# Substitutions in a minibinder against a Roadblock/LAMTOR2 domain protein

The target was a Roadblock/LAMTOR2 domain-containing protein from Thermoprotei, or possibly one domain of it: MIQDKLYLNTWYRLYIPGDYVSEKATNVQVILDELRKINPDIEACSLISADGLPIVSVIPSGTDENKIAAMAAAIESVSERVINELQRGDLKQVYIEGTKGGVIVVNMGLDTALVVIMKPKAKLGLVLLDVRETIKKLLRLEFFSQST

The starting design was a helical minibinder of 66 residues: SKRPTREEKIRSLKRLMLILLVGQSNREQRIRYVESQLREVEEDPDNDEEVKALIEEVREILKAFQ

This is the structural model for those sequences.
Amino acid sequence: MIQDKLYLNTWYRLYIPGDYVSEKATNVQVILDELRKINPDIEACSLISADGLPIVSVIPSGTDENKIAAMAAAIESVSERVINELQRGDLKQVYIEGTKGGVIVVNMGLDTALVVIMKPKAKLGLVLLDVRETIKKLLRLEFFSQST
Amino acid sequence: SKRPTREEKIRSLKRLMLILLVGQSNREQRIRYVESQLREVEEDPDNDEEVKALIEEVREILKAFQ
Repeated sequence: MIQDKLYLNTWYRLYIPGDYVSEKATNVQVILDELRKINPDIEACSLISADGLPIVSVIPSGTDENKIAAMAAAIESVSERVINELQRGDLKQVYIEGTKGGVIVVNMGLDTALVVIMKPKAKLGLVLLDVRETIKKLLRLEFFSQST
Repeated sequence: SKRPTREEKIRSLKRLMLILLVGQSNREQRIRYVESQLREVEEDPDNDEEVKALIEEVREILKAFQ
């Protein structure tokens, strides 16, 4: 019999210890792992909070996920101010191009962002296509849905 | 305005749930972050019943992680 106050209308499956919480965490990890496998020009990707906290990262060994999240959040914050001050509406995404690759930061719901680090020879158009498909998968998860 | 809107508070509280339930980074860091952010929202005297219910939900999730 299910009668625990940890079972909430929208979140009850997330509270069931071990099984359900582990399944949802696995789904985000799997989706990000798939992005890396499908597009070998992606070096790293991370789901972060807008305040610079990493949530789930798929990054090379020895890479500092906290540093990536903090820098991406700062970039997003400054970019949001630029778009607002210039009256360009709401920030959608940021692309930073370096001589050894680029970085994409894409806004997601719940004040989160997806950060994608690209290898030097990555083709931006192809990366963006795969990133947008990945975002669609993430947005279908119950965390991002607007279910009642 | 200086204070977050109702919608901003709801969005923030749902983000805290995501961080707790889905996050795979440093567990202690996530807990400390969520506690700090939750405290800020709790201090707003103008919270309505929906926001208060979400605050309680985050608190219950935190207890399950302790």

The site had a hydrophobic centre and acidic edges. The binder's first helix lay across target Val28, Leu53, Ile55, Leu110, Phe143 and Phe144, with its arginines reaching target Asp51 and Asp111. The following loop hydrogen-bonded, backbone to backbone, with a target strand at Ile55, and the second helix covered the target loop bearing Asp51 and Leu53.

All structures and outcomes here come from comparing predicted complexes, and none was measured. Each step was judged against the parent sequence, meaning the best design up to that point.

## Step 1: Met17Lys/Ile19Val

Both substitutions fell in the binder's first helix, where Met17 only grazed target Phe143 and Ile19 rested on target Leu53 and Ile55. The pair outperformed the starting design in silico and was carried forward.

Lys17 remained at the fringe of the interface, and the smaller Val19 kept the isoleucine's partners. Elsewhere, binder Gln29 gained a hydrogen bond to target Asn66, while binder Arg15 lost its salt bridge to target Asp51. These mixed changes do not clearly explain the gain, and neither substitution can be credited alone.

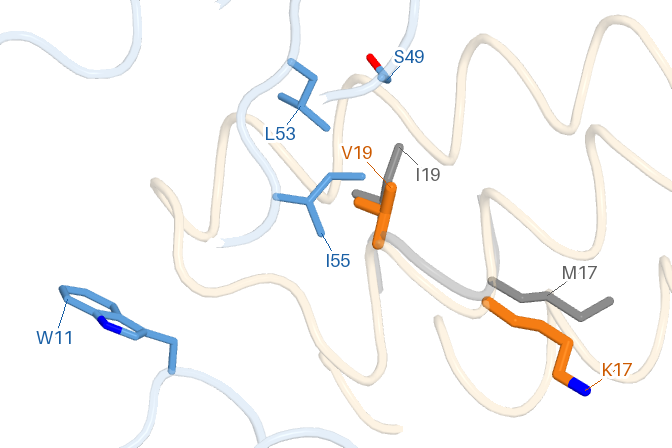
Met17Lys/Ile19Val with target Trp11, Ser49, Leu53 and Ile55, showing old side chains in gray, new ones in orange and target residues in blue. Here and below, any dashes link polar atoms that lie close in one sampled model; a bond that most other predictions lack is treated as absent in the text.

## Step 2: Leu21Val

Leu21, in the binder's first helix, leaned against target Phe143. Shortening it to valine was predicted to be neutral, so the parent sequence stood. The valine met target Lys24 instead, and one modest contact may simply have replaced another.

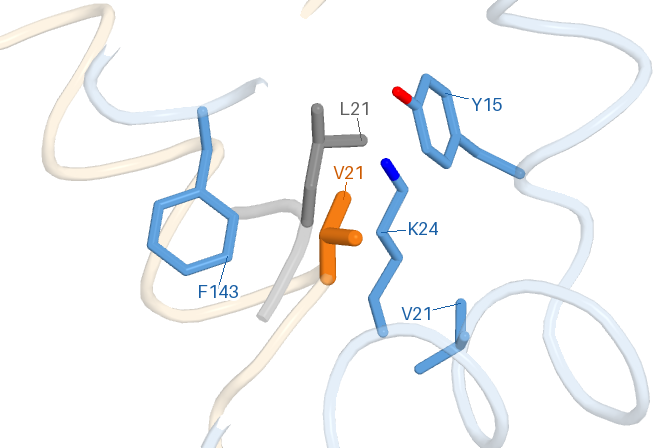
Leu21Val with target Tyr15, Val21, Lys24 and Phe143.

## Step 3: Ala64Val

Binder Ala64 sat in the third helix and had no consistent contact with the target. The valine variant ranked about the same and was not kept. Valine found no steady partner either, although the binder shifted and its Lys14 lost a hydrogen bond to target Ser147, suggesting that this bond mattered little.

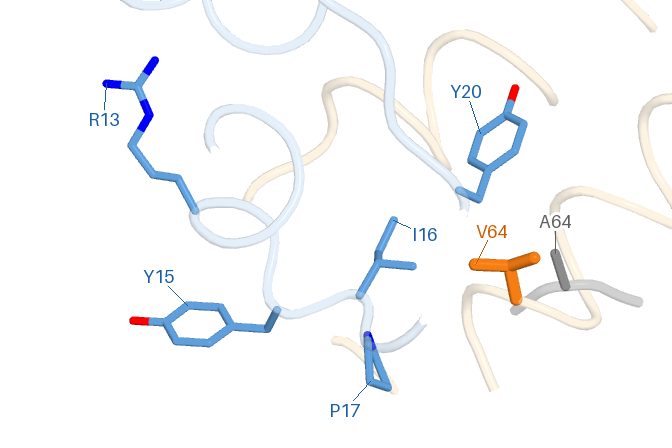
Ala64Val with target Arg13, Tyr15, Ile16, Pro17 and Tyr20.

## Step 4: Gln37His

From the second helix, binder Gln37 just brushed target Asp51. With histidine there, computed binding went up, and the substitution joined the parent sequence.

His37 formed a hydrogen bond to that aspartate. The imidazole ring is less flexible than a glutamine side chain and probably presented its donor to the carboxylate more reliably. The bond between binder Lys14 and target Ser147 was lost here too, without preventing the gain.

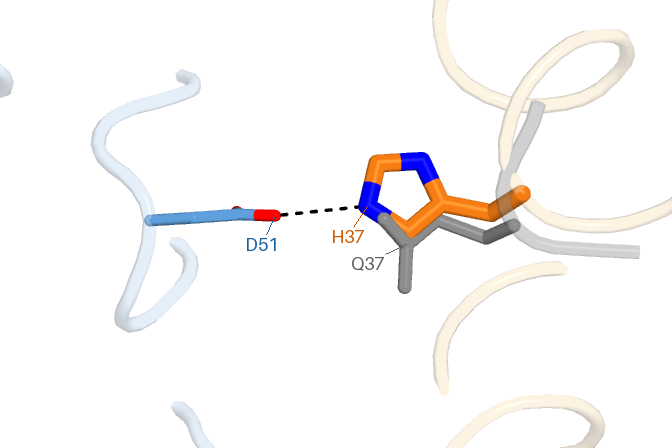
Gln37His beside target Asp51.

## Step 5: Leu21Tyr/Phe65Leu

This step changed binder Leu21, which touched target Phe143, together with Phe65 of the third helix, which had no regular partner on the target. The variant ranked worse and was dropped.

Tyr21 kept the Phe143 contact, reached target Tyr7, Trp11 and Tyr20, and hydrogen-bonded to the backbone of that Tyr7. Binder Leu65 also settled against target Trp11. A broader interface was therefore no guarantee of a better prediction. The contacts do not explain the loss, and either substitution could have caused it.

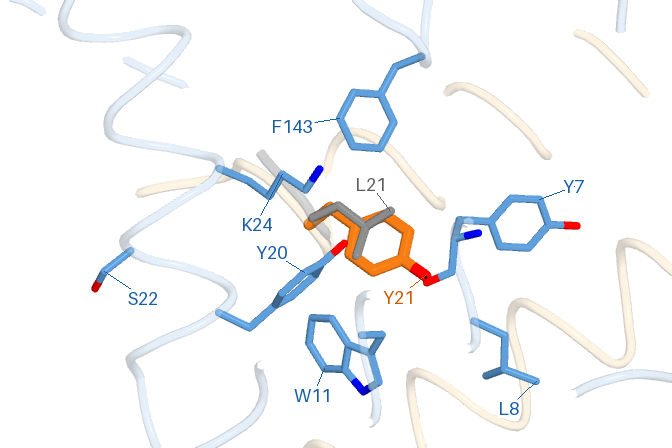
Leu21Tyr among target residues including Tyr7, Trp11, Tyr20 and Phe143.

## Step 6: Arg27Tyr

Arg27, early in the binder's second helix, made no lasting contact with the target. Tyrosine was predicted to be deleterious, and the arginine stayed. The new ring did not engage the target either, and binder Lys14 regained its hydrogen bond to target Ser147. Nothing in these contacts accounts for the decline.

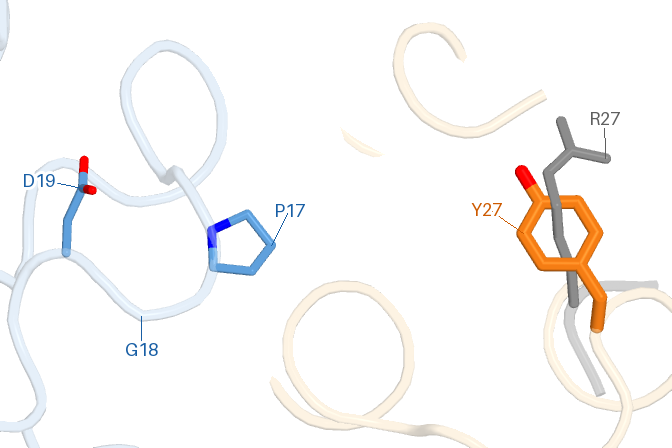
Arg27Tyr with target Pro17, Gly18 and Asp19.

## Step 7: Tyr33Asn

Binder Tyr33, in the second helix, hydrogen-bonded to target Asp51 and lay against both Asp51 and Leu53. Computed binding went down sharply with asparagine, which was rejected.

The binder could no longer be placed with confidence, so no new contacts could be read. Asparagine can donate a hydrogen bond, but it probably lacked the reach and the flat surface to serve both the aspartate and the leucine.

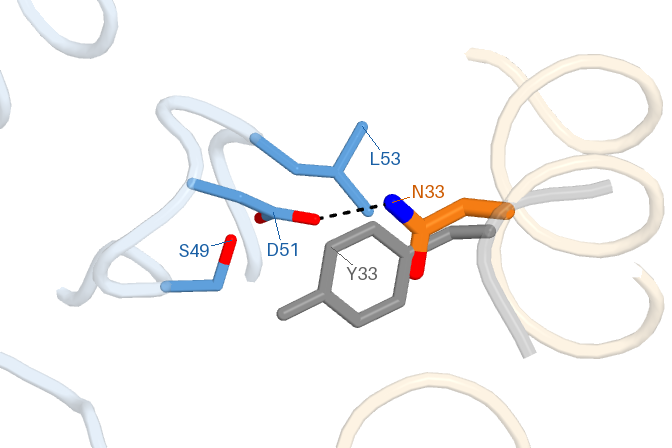
Tyr33Asn with target Ser49, Asp51 and Leu53.

## Step 8: Tyr33Arg

The same binder tyrosine, lying over target Asp51 and Leu53, was next exchanged for arginine. This variant ranked far worse than the parent sequence and was discarded.

Again the prediction gave no reliable arrangement of the complex. Length and a charge complementary to the aspartate were evidently insufficient. Taken with the asparagine result, this suggests that the position depended on a rigid aromatic ring carrying a donor at its tip.

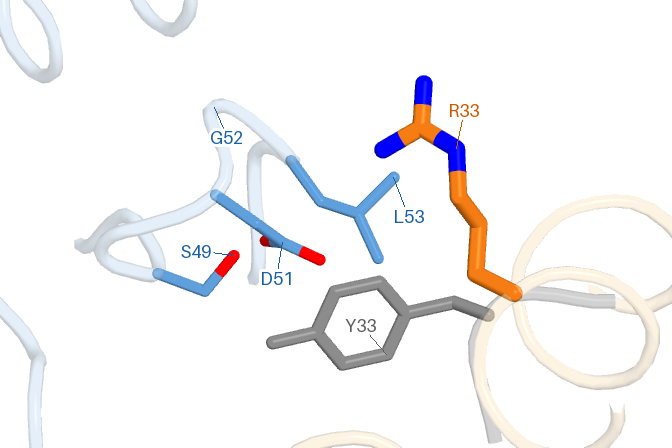
Tyr33Arg with target Ser49, Asp51, Gly52 and Leu53.

## Step 9: Arg11Lys

In the first helix, binder Arg11 lay along target Leu110 and formed a salt bridge with target Asp111. Lysine left computed binding essentially unchanged and was not adopted. It preserved the leucine contact but lost the salt bridge, which perhaps contributed little, as is common for ion pairs at the rim of an interface.

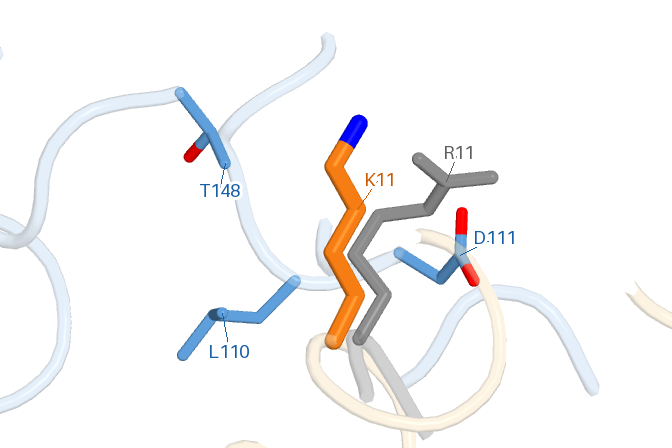
Arg11Lys with target Leu110, Asp111 and Thr148.

## Step 10: Val22Ala

Val22, at the end of the binder's first helix, contacted target Val28 and Phe143. Trimming it to alanine was predicted to be beneficial, and this became the new parent sequence.

Ala22 retained only the phenylalanine contact, while binder Tyr33 picked up target Ser49. A smaller side chain may have let the helix end seat more comfortably, although the contacts alone do not establish that.

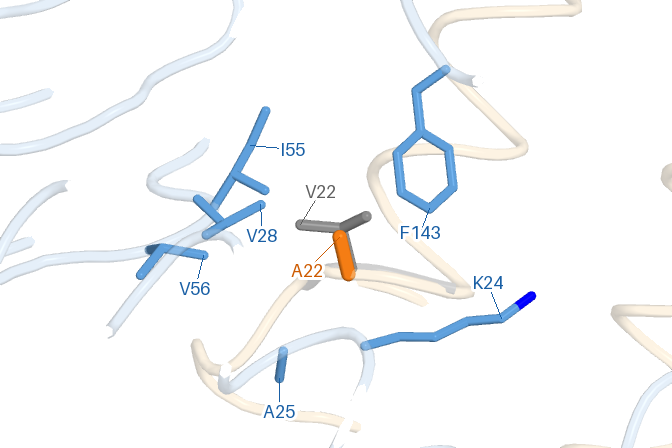
Val22Ala among target residues including Ala25, Val28, Ile55 and Phe143.

## Step 11: Leu18Val

Binder Leu18 projected from the first helix onto target Phe143 and Phe144. The valine variant underperformed in silico, so leucine was retained.

Val18 still touched both rings, but the binder moved. Its Arg15 lost contact with target Leu110 and Thr112, including a hydrogen bond to the Leu110 backbone, while its Ser25 gained a bond to target Glu65. Keeping the shorter, branched residue on the phenylalanines may have pulled the helix away from its other partners.

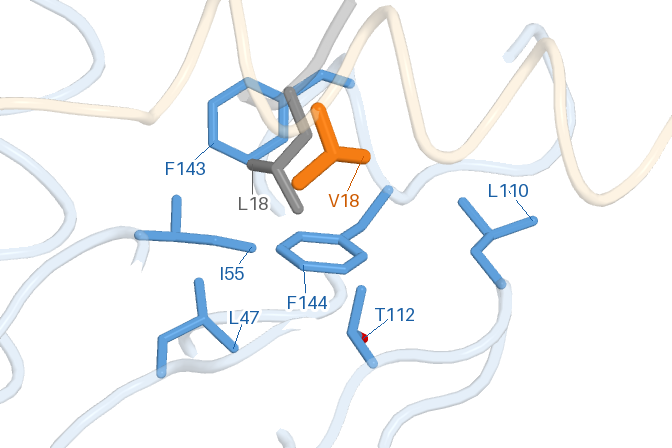
Leu18Val with target Leu47, Ile55, Leu110, Thr112, Phe143 and Phe144.

## Step 12: Gln24Thr

Gln24, in the loop after the binder's first helix, shared a backbone hydrogen bond with target Ile55. Threonine ranked better and was carried forward.

Thr24 kept the backbone pairing and added a hydrogen bond to target Gln29. Binder Ala22 now reached target Val28, while binder Tyr33 let go of target Ser49. The short hydroxyl-bearing side chain probably suited the distance to the glutamine and may have steadied the loop against the strand.

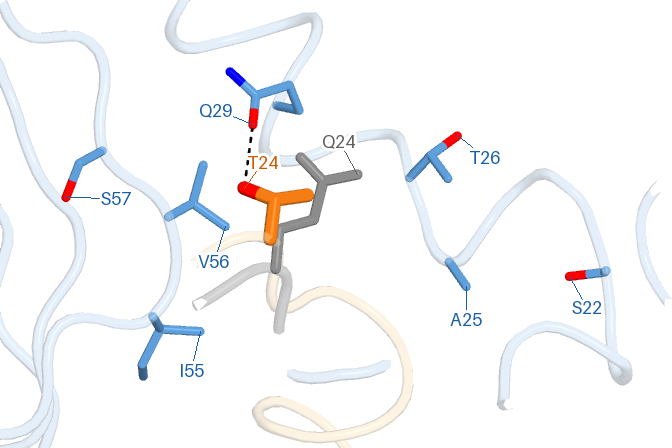
Gln24Thr among target residues including Ala25, Gln29, Ile55 and Val56.

## Step 13: Arg15Lys/Leu18Pro

Both positions lay in the binder's first helix. Arg15 touched target Leu110, Asp111 and Thr112, bonding to the leucine's backbone and forming a salt bridge with the aspartate, while Leu18 covered target Phe143 and Phe144. Together the substitutions were predicted to be strongly deleterious, and neither was kept.

No trustworthy binding mode emerged. Proline lacks the amide hydrogen that a helix needs, and lysine cannot reproduce arginine's spread of donors. Either could have done damage, and this step could not separate them.

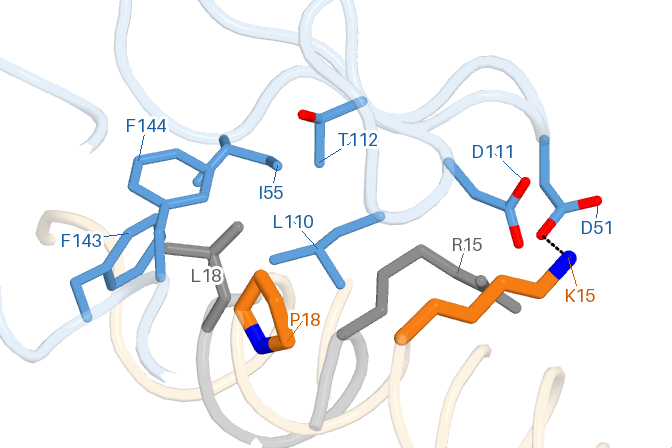
Arg15Lys/Leu18Pro among target residues including Leu110, Asp111, Thr112, Phe143 and Phe144.

## Step 14: Ser25Tyr

Ser25 of the binder loop nestled against target Pro54 and Ile55 and hydrogen-bonded to their backbones. With tyrosine, the design underperformed in silico by a wide margin and was set aside.

Tyr25 kept the main-chain bond to target Ile55, spread over target Leu53, Pro54, Glu65 and Asn66, and bonded to the last of these. However, the serine's side-chain bonds were gone, and binder Gln29 lost its hold on target Leu53 and Asn66. The bulky ring apparently displaced a useful neighbour while giving up a close polar fit.

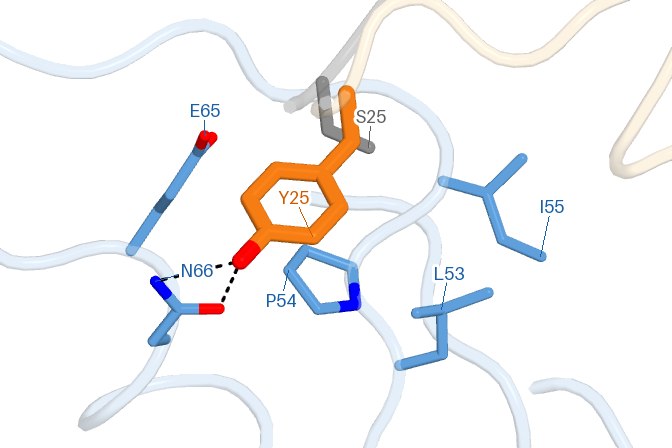
Ser25Tyr with target Leu53, Pro54, Ile55, Glu65 and Asn66.

## Step 15: Gly23Asn

Gly23 opened the binder loop and only skimmed target Ile55 and Val56. Asparagine sent computed binding far down, leaving the parent sequence in place.

Asn23 bonded to the backbone of target Ile55, but the binder shifted. Its Thr24 lost the bonds to target Gln29 and Ile55, and its Ala22 left target Phe143. New contacts, including bonds from binder Asn26 to target Glu65 and from binder Arg30 to the target Pro54 backbone, did not compensate. Glycine probably allowed a close approach or a turn that asparagine could not match.

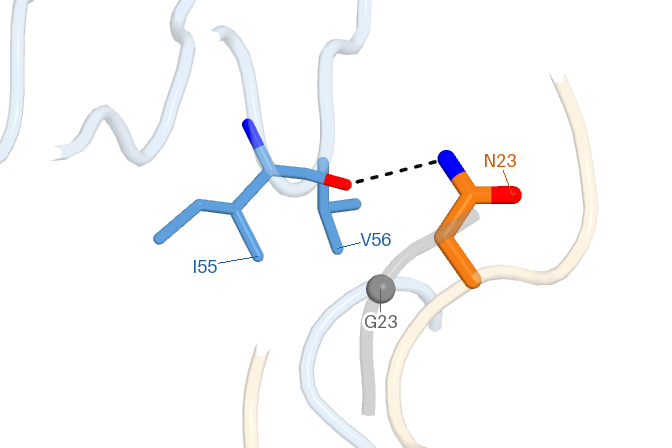
Gly23Asn beside target Ile55 and Val56.

## Step 16: Leu20Ile

Binder Leu20 belonged to the first helix but had no persistent contact with the target. Its isomer isoleucine was predicted to be neutral and was not taken up. It likewise stayed clear of the target, as one would expect for a conservative change away from the interface.

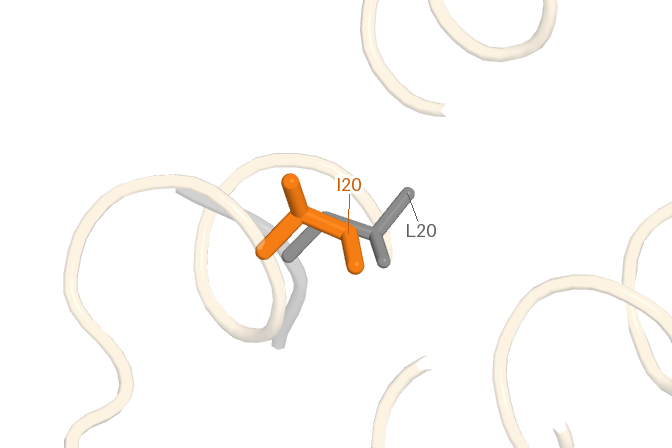
Leu20Ile, with no target residue near enough to be drawn.

## The best design and what the target favors

The best design came from step 12 and carried Met17Lys/Ile19Val/Val22Ala/Gln24Thr/Gln37His. It ranked far better than the starting design, and its interface was predicted with confidence.

Its sequence was: SKRPTREEKIRSLKRLKLVLLAGTSNREQRIRYVESHLREVEEDPDNDEEVKALIEEVREILKAFQ

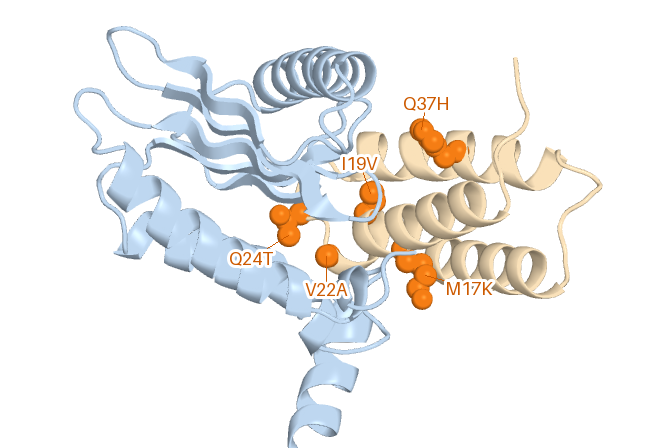
The whole final complex, with the target in pale blue, the binder in pale orange and side chains that differ from the start as orange spheres.

Along the binder's first helix, the predictions favored hydrophobic residues matched in size to their partners: leucine at 18 for target Phe143 and Phe144, and a small alanine at 22 for target Val28 and Phe143. Binder Val19 covered target Leu53 and Ile55, and binder Arg15 tied the helix to target Leu110, Asp111 and Thr112, although neither position was tested alone. Binder positions 11, 20, 21 and 64 tolerated conservative changes without gain.

In the binder loop, the predictions favored compact residues that fit closely against the target backbone around Ile55: glycine at 23, threonine at 24 to reach target Gln29, and serine at 25. On the second helix, they favored tyrosine at 33 to span target Asp51 and Leu53, with histidine at 37 as a further partner for the aspartate.

They argued against enlarging binder residues 23 or 25, removing the ring at 33, shortening Leu18, introducing tyrosine at 27, and the pairs Arg15Lys/Leu18Pro and Leu21Tyr/Phe65Leu. Modest adjustments that preserved the loop's backbone pairing fared better than large side chains that reached for more of the target.